A nanobody against a putative pre-16S rRNA nuclease

Our target was a putative pre-16S rRNA nuclease from Bacillota, with this sequence: MRIMGLDYGTKTVGVAISDALGLTAQGIETIQRKEENKLRRTLARIEELVSEYEVEKIVLGFPKHMNNDIGERAEKSLEFRDMLARRTGLEVIMWDERLTTVEAERTLIESNVRRENRKKYIDKIAAIFILQGYLDSVYLQRQTGQGK

The site spanned several helices and a neighbouring strand, mixing hydrophobic patches with charged side chains.

We started from this nanobody, numbered sequentially along the chain: QVQLVESGGGLVQPGGSLRLSCAASGFSSPGIIPHTMGWFRQAPGQGLEAVAAISLNRPFTYYADSVKGRFTISRDNSKNTLYLQMNSLRAEDTAVYYCAAFLIILSDDEPDRWYWGQGTLVTVSS

Computed backbone of the complex, before any changes:
Amino acid sequence: MRIMGLDYGTKTVGVAISDALGLTAQGIETIQRKEENKLRRTLARIEELVSEYEVEKIVLGFPKHMNNDIGERAEKSLEFRDMLARRTGLEVIMWDERLTTVEAERTLIESNVRRENRKKYIDKIAAIFILQGYLDSVYLQRQTGQGK
Amino acid sequence: QVQLVESGGGLVQPGGSLRLSCAASGFSSPGIIPHTMGWFRQAPGQGLEAVAAISLNRPFTYYADSVKGRFTISRDNSKNTLYLQMNSLRAEDTAVYYCAAFLIILSDDEPDRWYWGQGTLVTVSS
């Protein structure tokens, strides 16, 4: 069973896919688009990856607590969830991403990635952390006998 | 460039203990972010099984149900070495044990991947 993690950004989507054992999130790519509202090719690429890796579930990053300034991002993320579910036929789980960009940037700094190159990789790293958080939670739930 | 070398395998009686070591190198190269290290095993005629893993950048440790409470994964950052302490060994623990590392690769051309050692044989037998 493979699970896809997505970091839905303004003009990018970071993509991670779990290994076959469900232990780690593997960064795959960052999908680019020219305009925030032009999602057709982005969704088509996601569908290609779902087919190629035989993905059975999608985890989509989502801010859990928001003020008025970021409520628009949450609404767009929910719209994207609905598009994904329609296009792929897969379950799409929303996952709290409030600190994943900060963690991604810290990781790049600690790994001595130059400041000018951090933007290039931050969406991929954020997608990895979103998916890894979900995978870790599934493991912990199984240990308590409450996992699904 | 990335290299994982296991040691410590051998023949042991049921109920015995072994300590596996994995010397890692090449993790400091530019464009590589170490993420997770772990031990995997493959018994004759069986598929690969994840035994234990430790995150290199978060406080998270995984154990398979079959080894939980008997095996302990640890690492020594100063020596860049991963360990697996195996206690209360059983015949069903007989397998080739592989050290593995999952590395985030900062490249447009490659997905992230696992790197594998050569394996070390553990035989639990009377």
């Amino acid at each position: 069973m493979r699970i896809m993690g997505l970091d839905y950004g303004t003009k990018t989507v970071g993509v991670a896919i779990s290994d076959a054992l469900g232990l780690t999130a593997q960064g795959i790519e960052t999908i680019q688009r020219k305009e925030e509202n032009k999602l057709r090719r982005t969704l088509a690429r996601i569908e290609e990856l779902v087919s190629e890796y035989e993905v059975e579930k999608i985890v989509l990053g989502f801010p859990k607590h928001m003020n008025n300034d970021i409520g628009e991002r949450a609404e767009k993320s929910l719209e994207f969830r609905d598009m994904l579910a329609r296009r792929t036929g897969l379950e799409v789980i929303m996952w709290d991403e409030r600190l994943t960009t900060v963690e991604a940037e810290r990781t790049l700094i600690e790994s001595n990635v130059r400041r000018e190159n951090r933007k290039k990789y931050i969406d991929k790293i954020a997608a990895i952390f979103i998916l890894q958080g979900y995978l870790d939670s599934v493991y912990l739930q199984r240990q308590t006998g409450q996992g699904k | 460039q990335v290299q994982l070398v296991e040691s410590g395998g051998g023949l042991v009686q049921p109920g015995g203990s072994l300590r596996l070591s994995c010397a890692a190198s090449g993790f400091s190269s530019p464009g590589i972010i170490p993420h997770t290290m772990g031990w995997f095993r493959q018994a004759p005629g069986q598929g690969l099984e994840a035994v234990a893993a430790i995150s290199l950048n978060r406080p998270f440790t995984y154990y398979a149900d079959s080894v939980k409470g008997r095996f302990t994964i640890s690492r020594d950052n100063s020596k860049n070495t991963l360990y697996l302490q195996m206690n209360s060994l059983r015949a069903e623990d007989t397998a080739v044990y592989y050290c593995a590392a999952f590395l985030i690769i900062l490249s447009d051309d490659e997905p992230d991947r696992w790197y594998w050692g050569q394996g070390t044989l553990v035989t639990v037998s009377s």

Nothing here was measured: the structures were predicted, and each edit's effect was inferred from the model's assessment of the interface. Every edit was on the nanobody, and each mutant was built from and compared with the best so far, the working design.

We began with histidine in place of Ile33, asparagine in place of Phe102 and tryptophan in place of Asp112. This mutant underperformed in silico. Originally, Ile33 lay against target Thr107 and Ser111, Phe102 covered the target's strand, and Asp112 formed a salt bridge with target Lys124. The model could not place the mutant reliably, so its contacts were unknown.

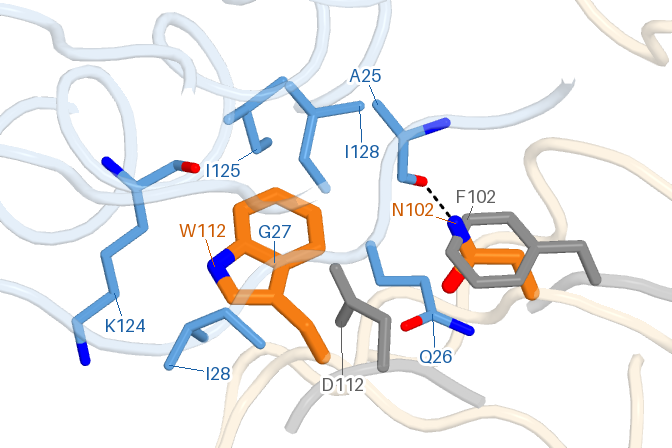
Tryptophan in place of Asp112 and asparagine in place of Phe102 near target Gln26 and Lys124, with old side chains gray, new ones orange and target residues blue. Only one of the repeated predictions is pictured each time, with dashes for its possible hydrogen bonds; some don't hold up in repeat predictions, and the text doesn't count them.

Leucine in place of Asp112, alone, also underperformed, leaving the pose uncertain. Leucine could supply neither the salt bridge nor aspartate's hydrogen bond to the backbone of target Gly27, a plausible reason.

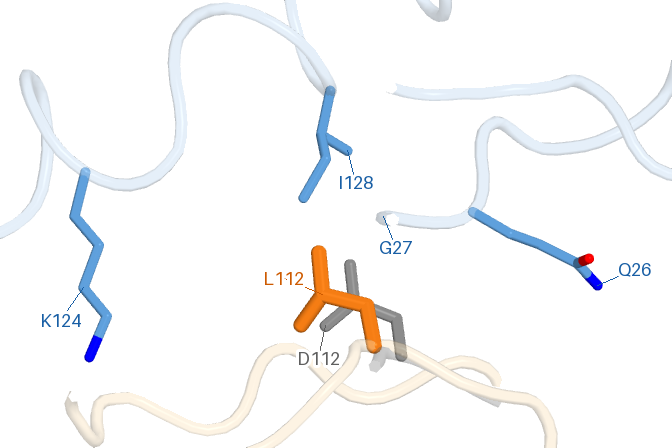
Leucine in place of Asp112, near target Gly27 and Lys124.

With arginine in place of His35 and tyrosine in place of Phe60, binding was less likely, by the model. His35 had rested on target Gln132, and Phe60 on target Asp136, Tyr139 and Leu140. No dependable structure emerged to explain the loss.

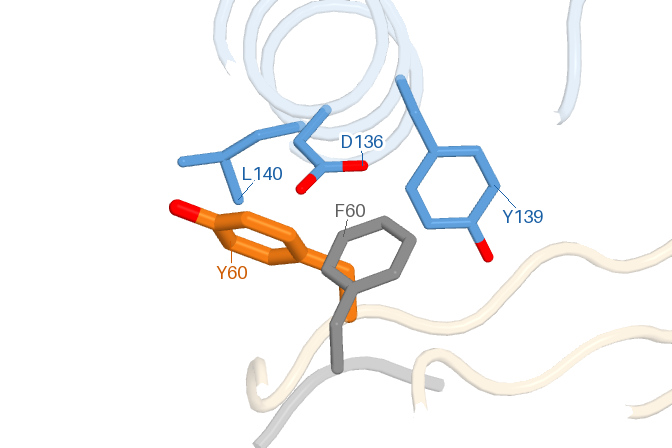
Tyrosine in place of Phe60, near target Asp136, Tyr139 and Leu140.

Next came threonine in place of Arg58, lysine in place of Phe60 and leucine in place of Ile105, which together underperformed. The pose was unresolved, but losing Arg58's salt bridge to target Asp136, or Phe60's ring, may have mattered.

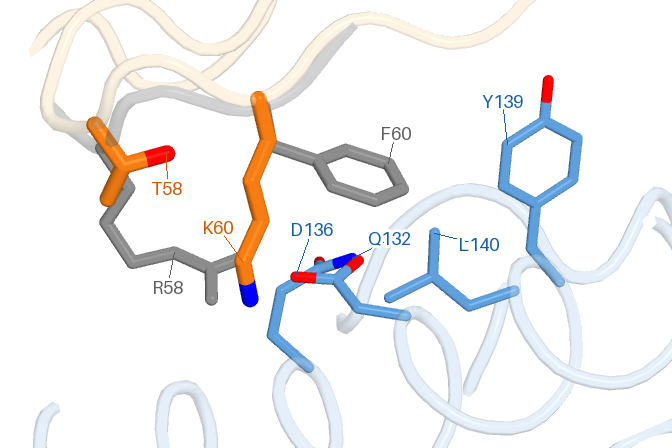
Lysine in place of Phe60 and threonine in place of Arg58, overlaid on the earlier pose near target Asp136.

Tyrosine in place of His35, tyrosine in place of Phe102 and aspartate in place of Ile104 underperformed too, without a trustworthy pose. Ile104 had nestled against target Ile125 and Ile128, where a charge would probably be costly to bury.

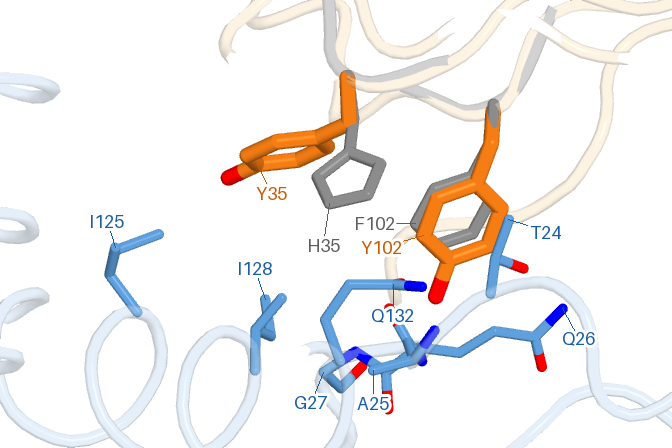
Tyrosines in place of Phe102 and His35, overlaid on the earlier pose near target Gln26 and Gln132.

The model judged tryptophan in place of Leu106 less likely to bind and could not settle its position. Leucine had fitted against target Leu108 and Tyr121, so perhaps the double ring was too bulky.

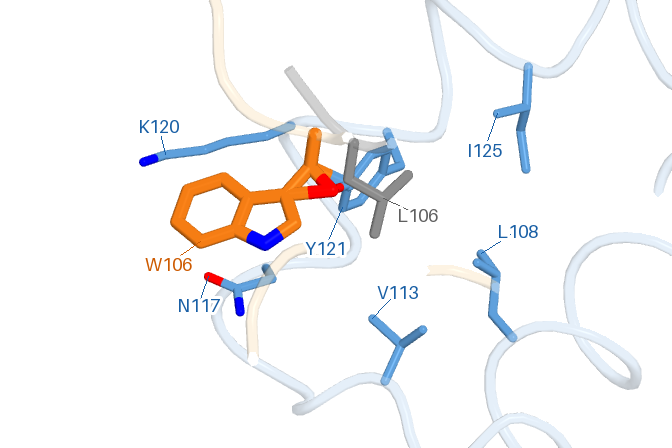
Tryptophan in place of Leu106, near target Leu108 and Tyr121.

A mutant with serine in place of Thr36, glutamate in place of Ile104 and phenylalanine in place of Leu106 underperformed in silico. Its contacts were uncertain. A charge facing the target's isoleucines was again a suspect, though not an isolated one.

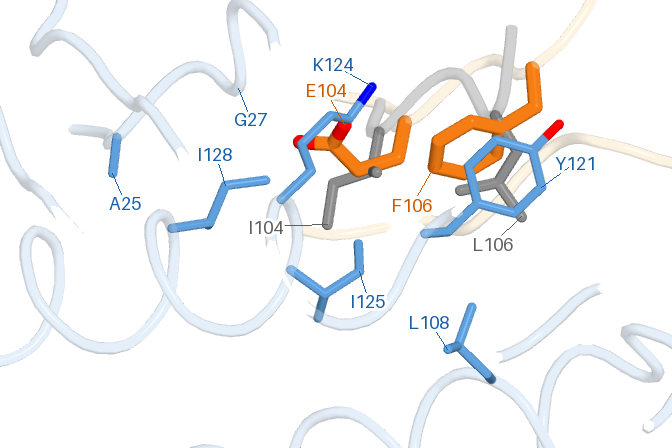
Phenylalanine in place of Leu106 and glutamate in place of Ile104, overlaid on the earlier pose near target Tyr121 and Ile125.

Tyrosine in place of Ile33 with phenylalanine in place of Leu106 outperformed the start and became the working design. Tyr33 kept target Thr107 and traded target Ser111 for Phe129. Phe106 spread beyond leucine's reach onto target Ser111, Val113 and Ile125, and new hydrogen bonds appeared elsewhere. Broader packing may have helped.

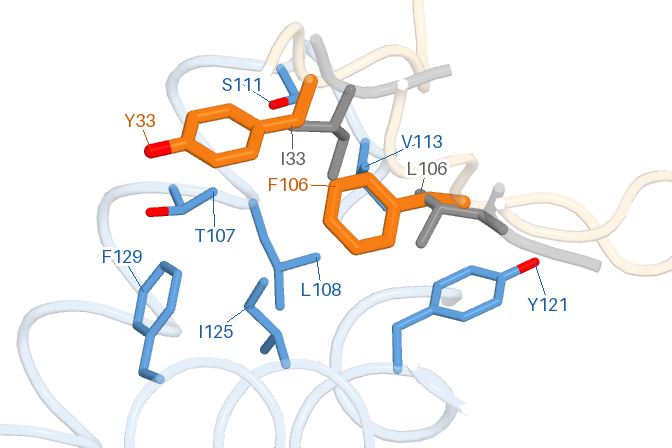
Phenylalanine in place of Leu106 and tyrosine in place of Ile33, near target Val113 and Phe129.

Isoleucine in place of Tyr33, isoleucine in place of Thr61 and leucine in place of Phe106 underperformed that design. The broader packing and new hydrogen bonds disappeared, as did Thr61's backbone hydrogen bond to target Tyr139.

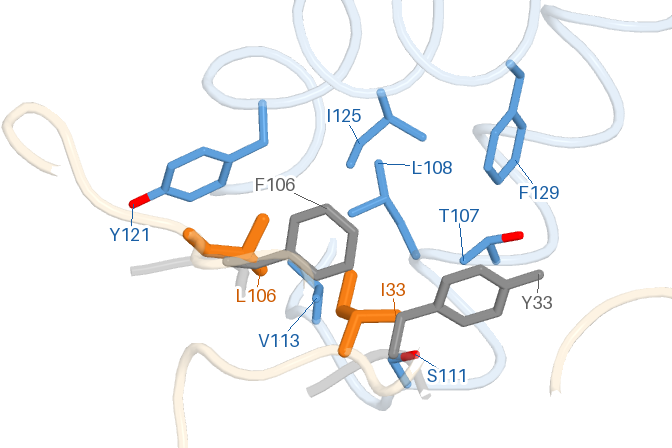
Leucine in place of Phe106 and isoleucine in place of Tyr33, near target Val113 and Phe129.

With asparagine in place of Ile32, leucine in place of Thr61 and tryptophan in place of Ile104, binding was far less likely, by the model. Tryptophan may have crowded target Ile125 and Ile128, though there was no reliable structure to check.

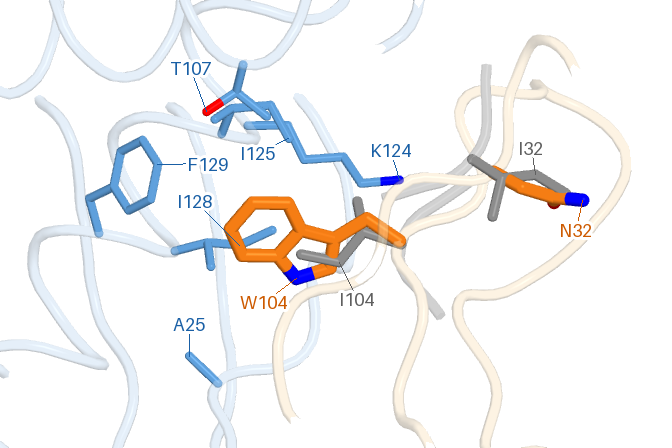
Tryptophan in place of Ile104 and asparagine in place of Ile32, near target Ile125 and Ile128.

Isoleucine in place of Tyr33, by itself, underperformed badly and left the pose in doubt. In this background, the ring's contact with target Thr107 and Phe129 seemed important.

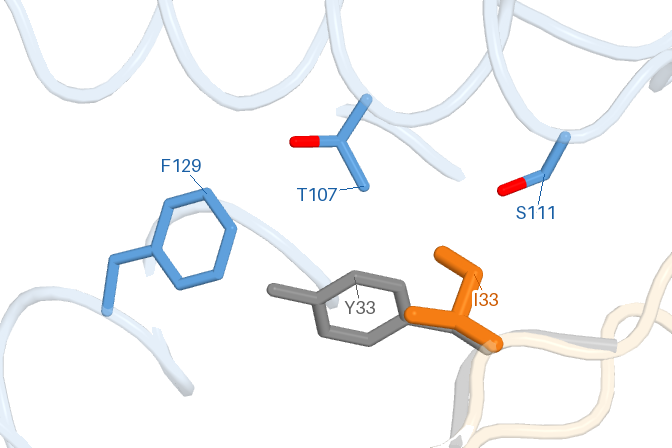
Isoleucine in place of Tyr33, near target Thr107 and Phe129.

Isoleucine in place of Tyr33, with arginine in place of Ser55 and valine in place of Leu103, outperformed in silico, and all three edits entered the working design. Ser55 had made no lasting contact. Arg55 hydrogen-bonded to the backbone of target Leu23, lay against target Gln132 and formed a salt bridge with target Asp136. The binder's Arg58 switched from that aspartate to target Glu103, and its Lys68 reached target Gln143. Position 103 made no steady contact before or after, so arginine more plausibly offset the lost tyrosine, although it was not tested alone.

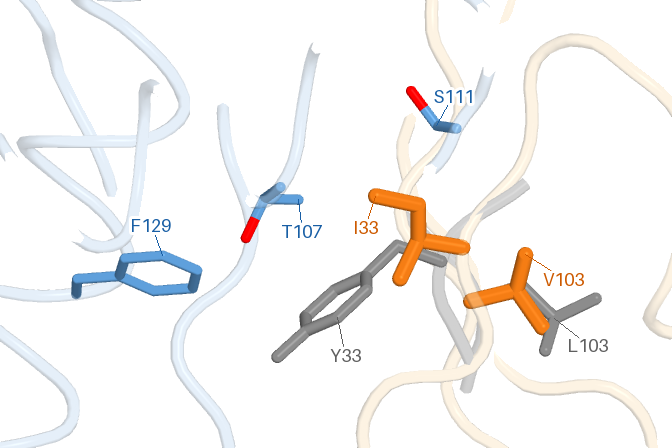
Isoleucine in place of Tyr33 and valine in place of Leu103, with target Thr107, Ser111 and Phe129.

Leucine in place of Thr36 made binding less likely, by the model. Threonine had sat against target Thr24, whereas leucine only grazed it, and the binder's Ala53 lost target Leu23. The larger side chain apparently fitted less well.

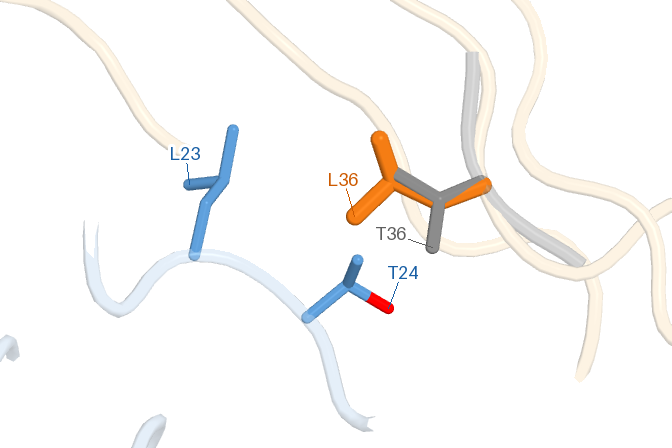
Leucine in place of Thr36, near target Leu23 and Thr24.

Then came asparagine in place of Phe60, valine in place of Thr61 and isoleucine in place of Ser107, a combination that underperformed. Asn60 kept target Asp136 but lost target Tyr139 and Leu140, suggesting that a small polar group could not replace the ring. The binder's Asp108 also lost its salt bridge to target Lys120.

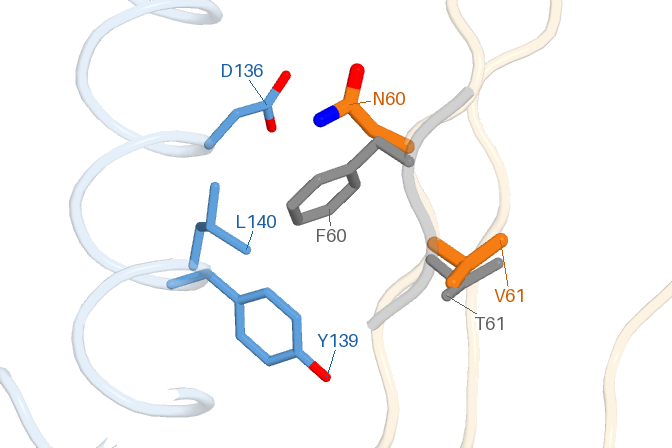
Asparagine in place of Phe60 and valine in place of Thr61, near target Tyr139 and Leu140.

Tyrosine in place of Phe60 with leucine in place of Ile105 underperformed by a wide margin. Both positions kept their partners, so the contacts did not explain it.

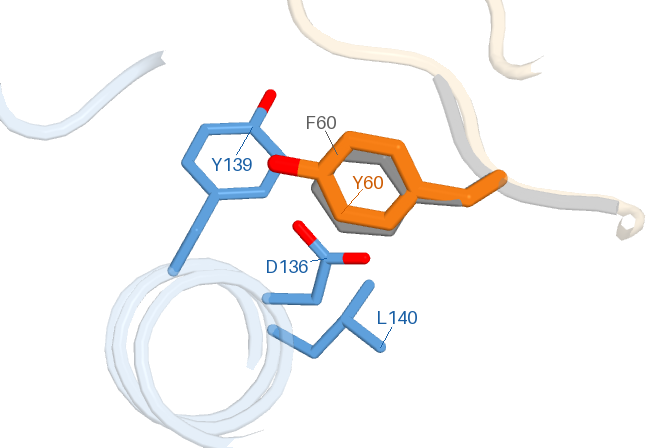
Tyrosine in place of Phe60, near target Asp136, Tyr139 and Leu140.

A mutant with isoleucine in place of His35 and serine in place of Arg55 was far less likely to bind, by the model, and had no clear pose. Both original residues had touched target Gln132. This fitted an important role for Arg55, though losing His35 may have contributed.

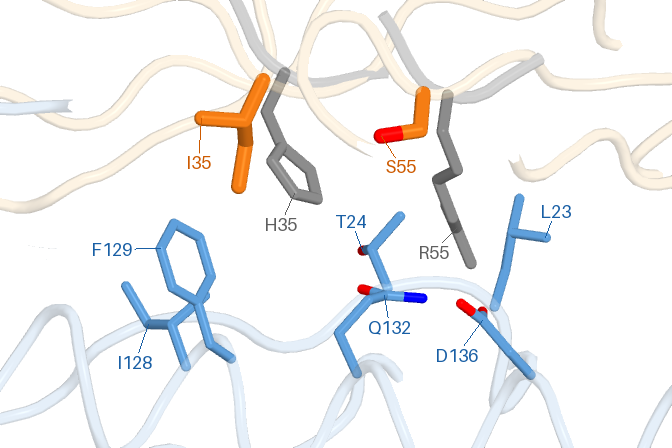
Serine in place of Arg55 and isoleucine in place of His35, near target Gln132 and Asp136.

Leucine in place of Phe106 outperformed the working design and was kept. Leucine held on to target Leu108 and Tyr121, including the backbone hydrogen bond to the latter, but gave up the ring's other partners. The contacts offered no clear reason for the gain.

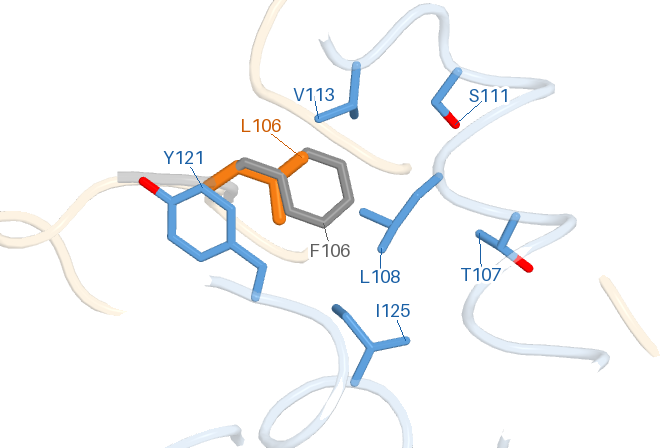
Leucine in place of Phe106, near target Leu108 and Tyr121.

With aspartate in place of Arg58, the nanobody greatly underperformed in silico. The salt bridge to target Glu103 vanished, along with the hydrogen bond from the binder's Asn57 to that glutamate. The two acids probably repelled each other.

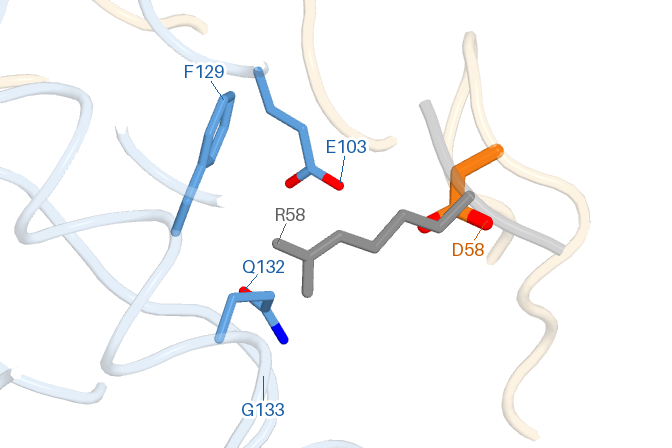
Aspartate in place of Arg58, near target Glu103.

The best design overall was therefore the mutant that restored Leu106 on its own: QVQLVESGGGLVQPGGSLRLSCAASGFSSPGIIPHTMGWFRQAPGQGLEAVAAIRLNRPFTYYADSVKGRFTISRDNSKNTLYLQMNSLRAEDTAVYYCAAFVIILSDDEPDRWYWGQGTLVTVSS

It differed from the start only by arginine in place of Ser55 and valine in place of Leu103, yet it was far more likely to bind, by the model, with a confidently predicted interface.

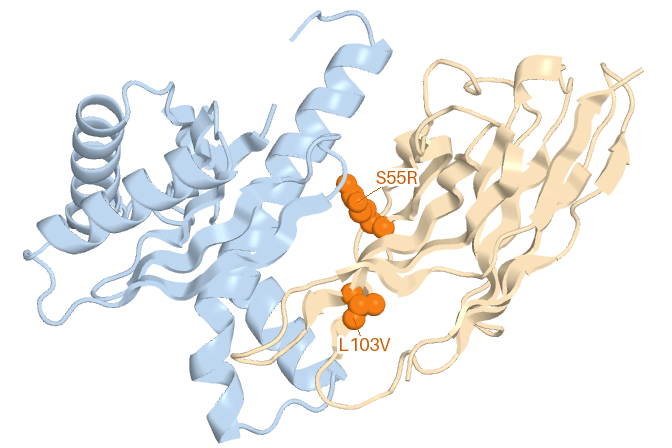
The final complex, with the target pale blue, the binder pale orange and side chains that differ from the start as orange spheres.

So what did this target want? In CDR2, the predictions favored arginines at 55 and 58, facing target Asp136 and Glu103, and phenylalanine at 60 against target Tyr139 and Leu140. In CDR1, they favored keeping the compact Thr36, while isoleucine served at 33 once Arg55 and Val103 were present.

The favored CDR3 kept hydrophobic side chains: Phe102 on the target's strand, Ile104 against target Ile125 and Ile128, and Leu106 against target Leu108 and Tyr121. Its aspartates at 108 and 112 paired with target Lys120 and Lys124.

The predictions argued against aspartate at binder position 58, leucine at 36 or 112, and tryptophan at 106. Less directly, because those edits came in combinations, they also discouraged acids or extra bulk at 104 and replacing His35 or Phe60.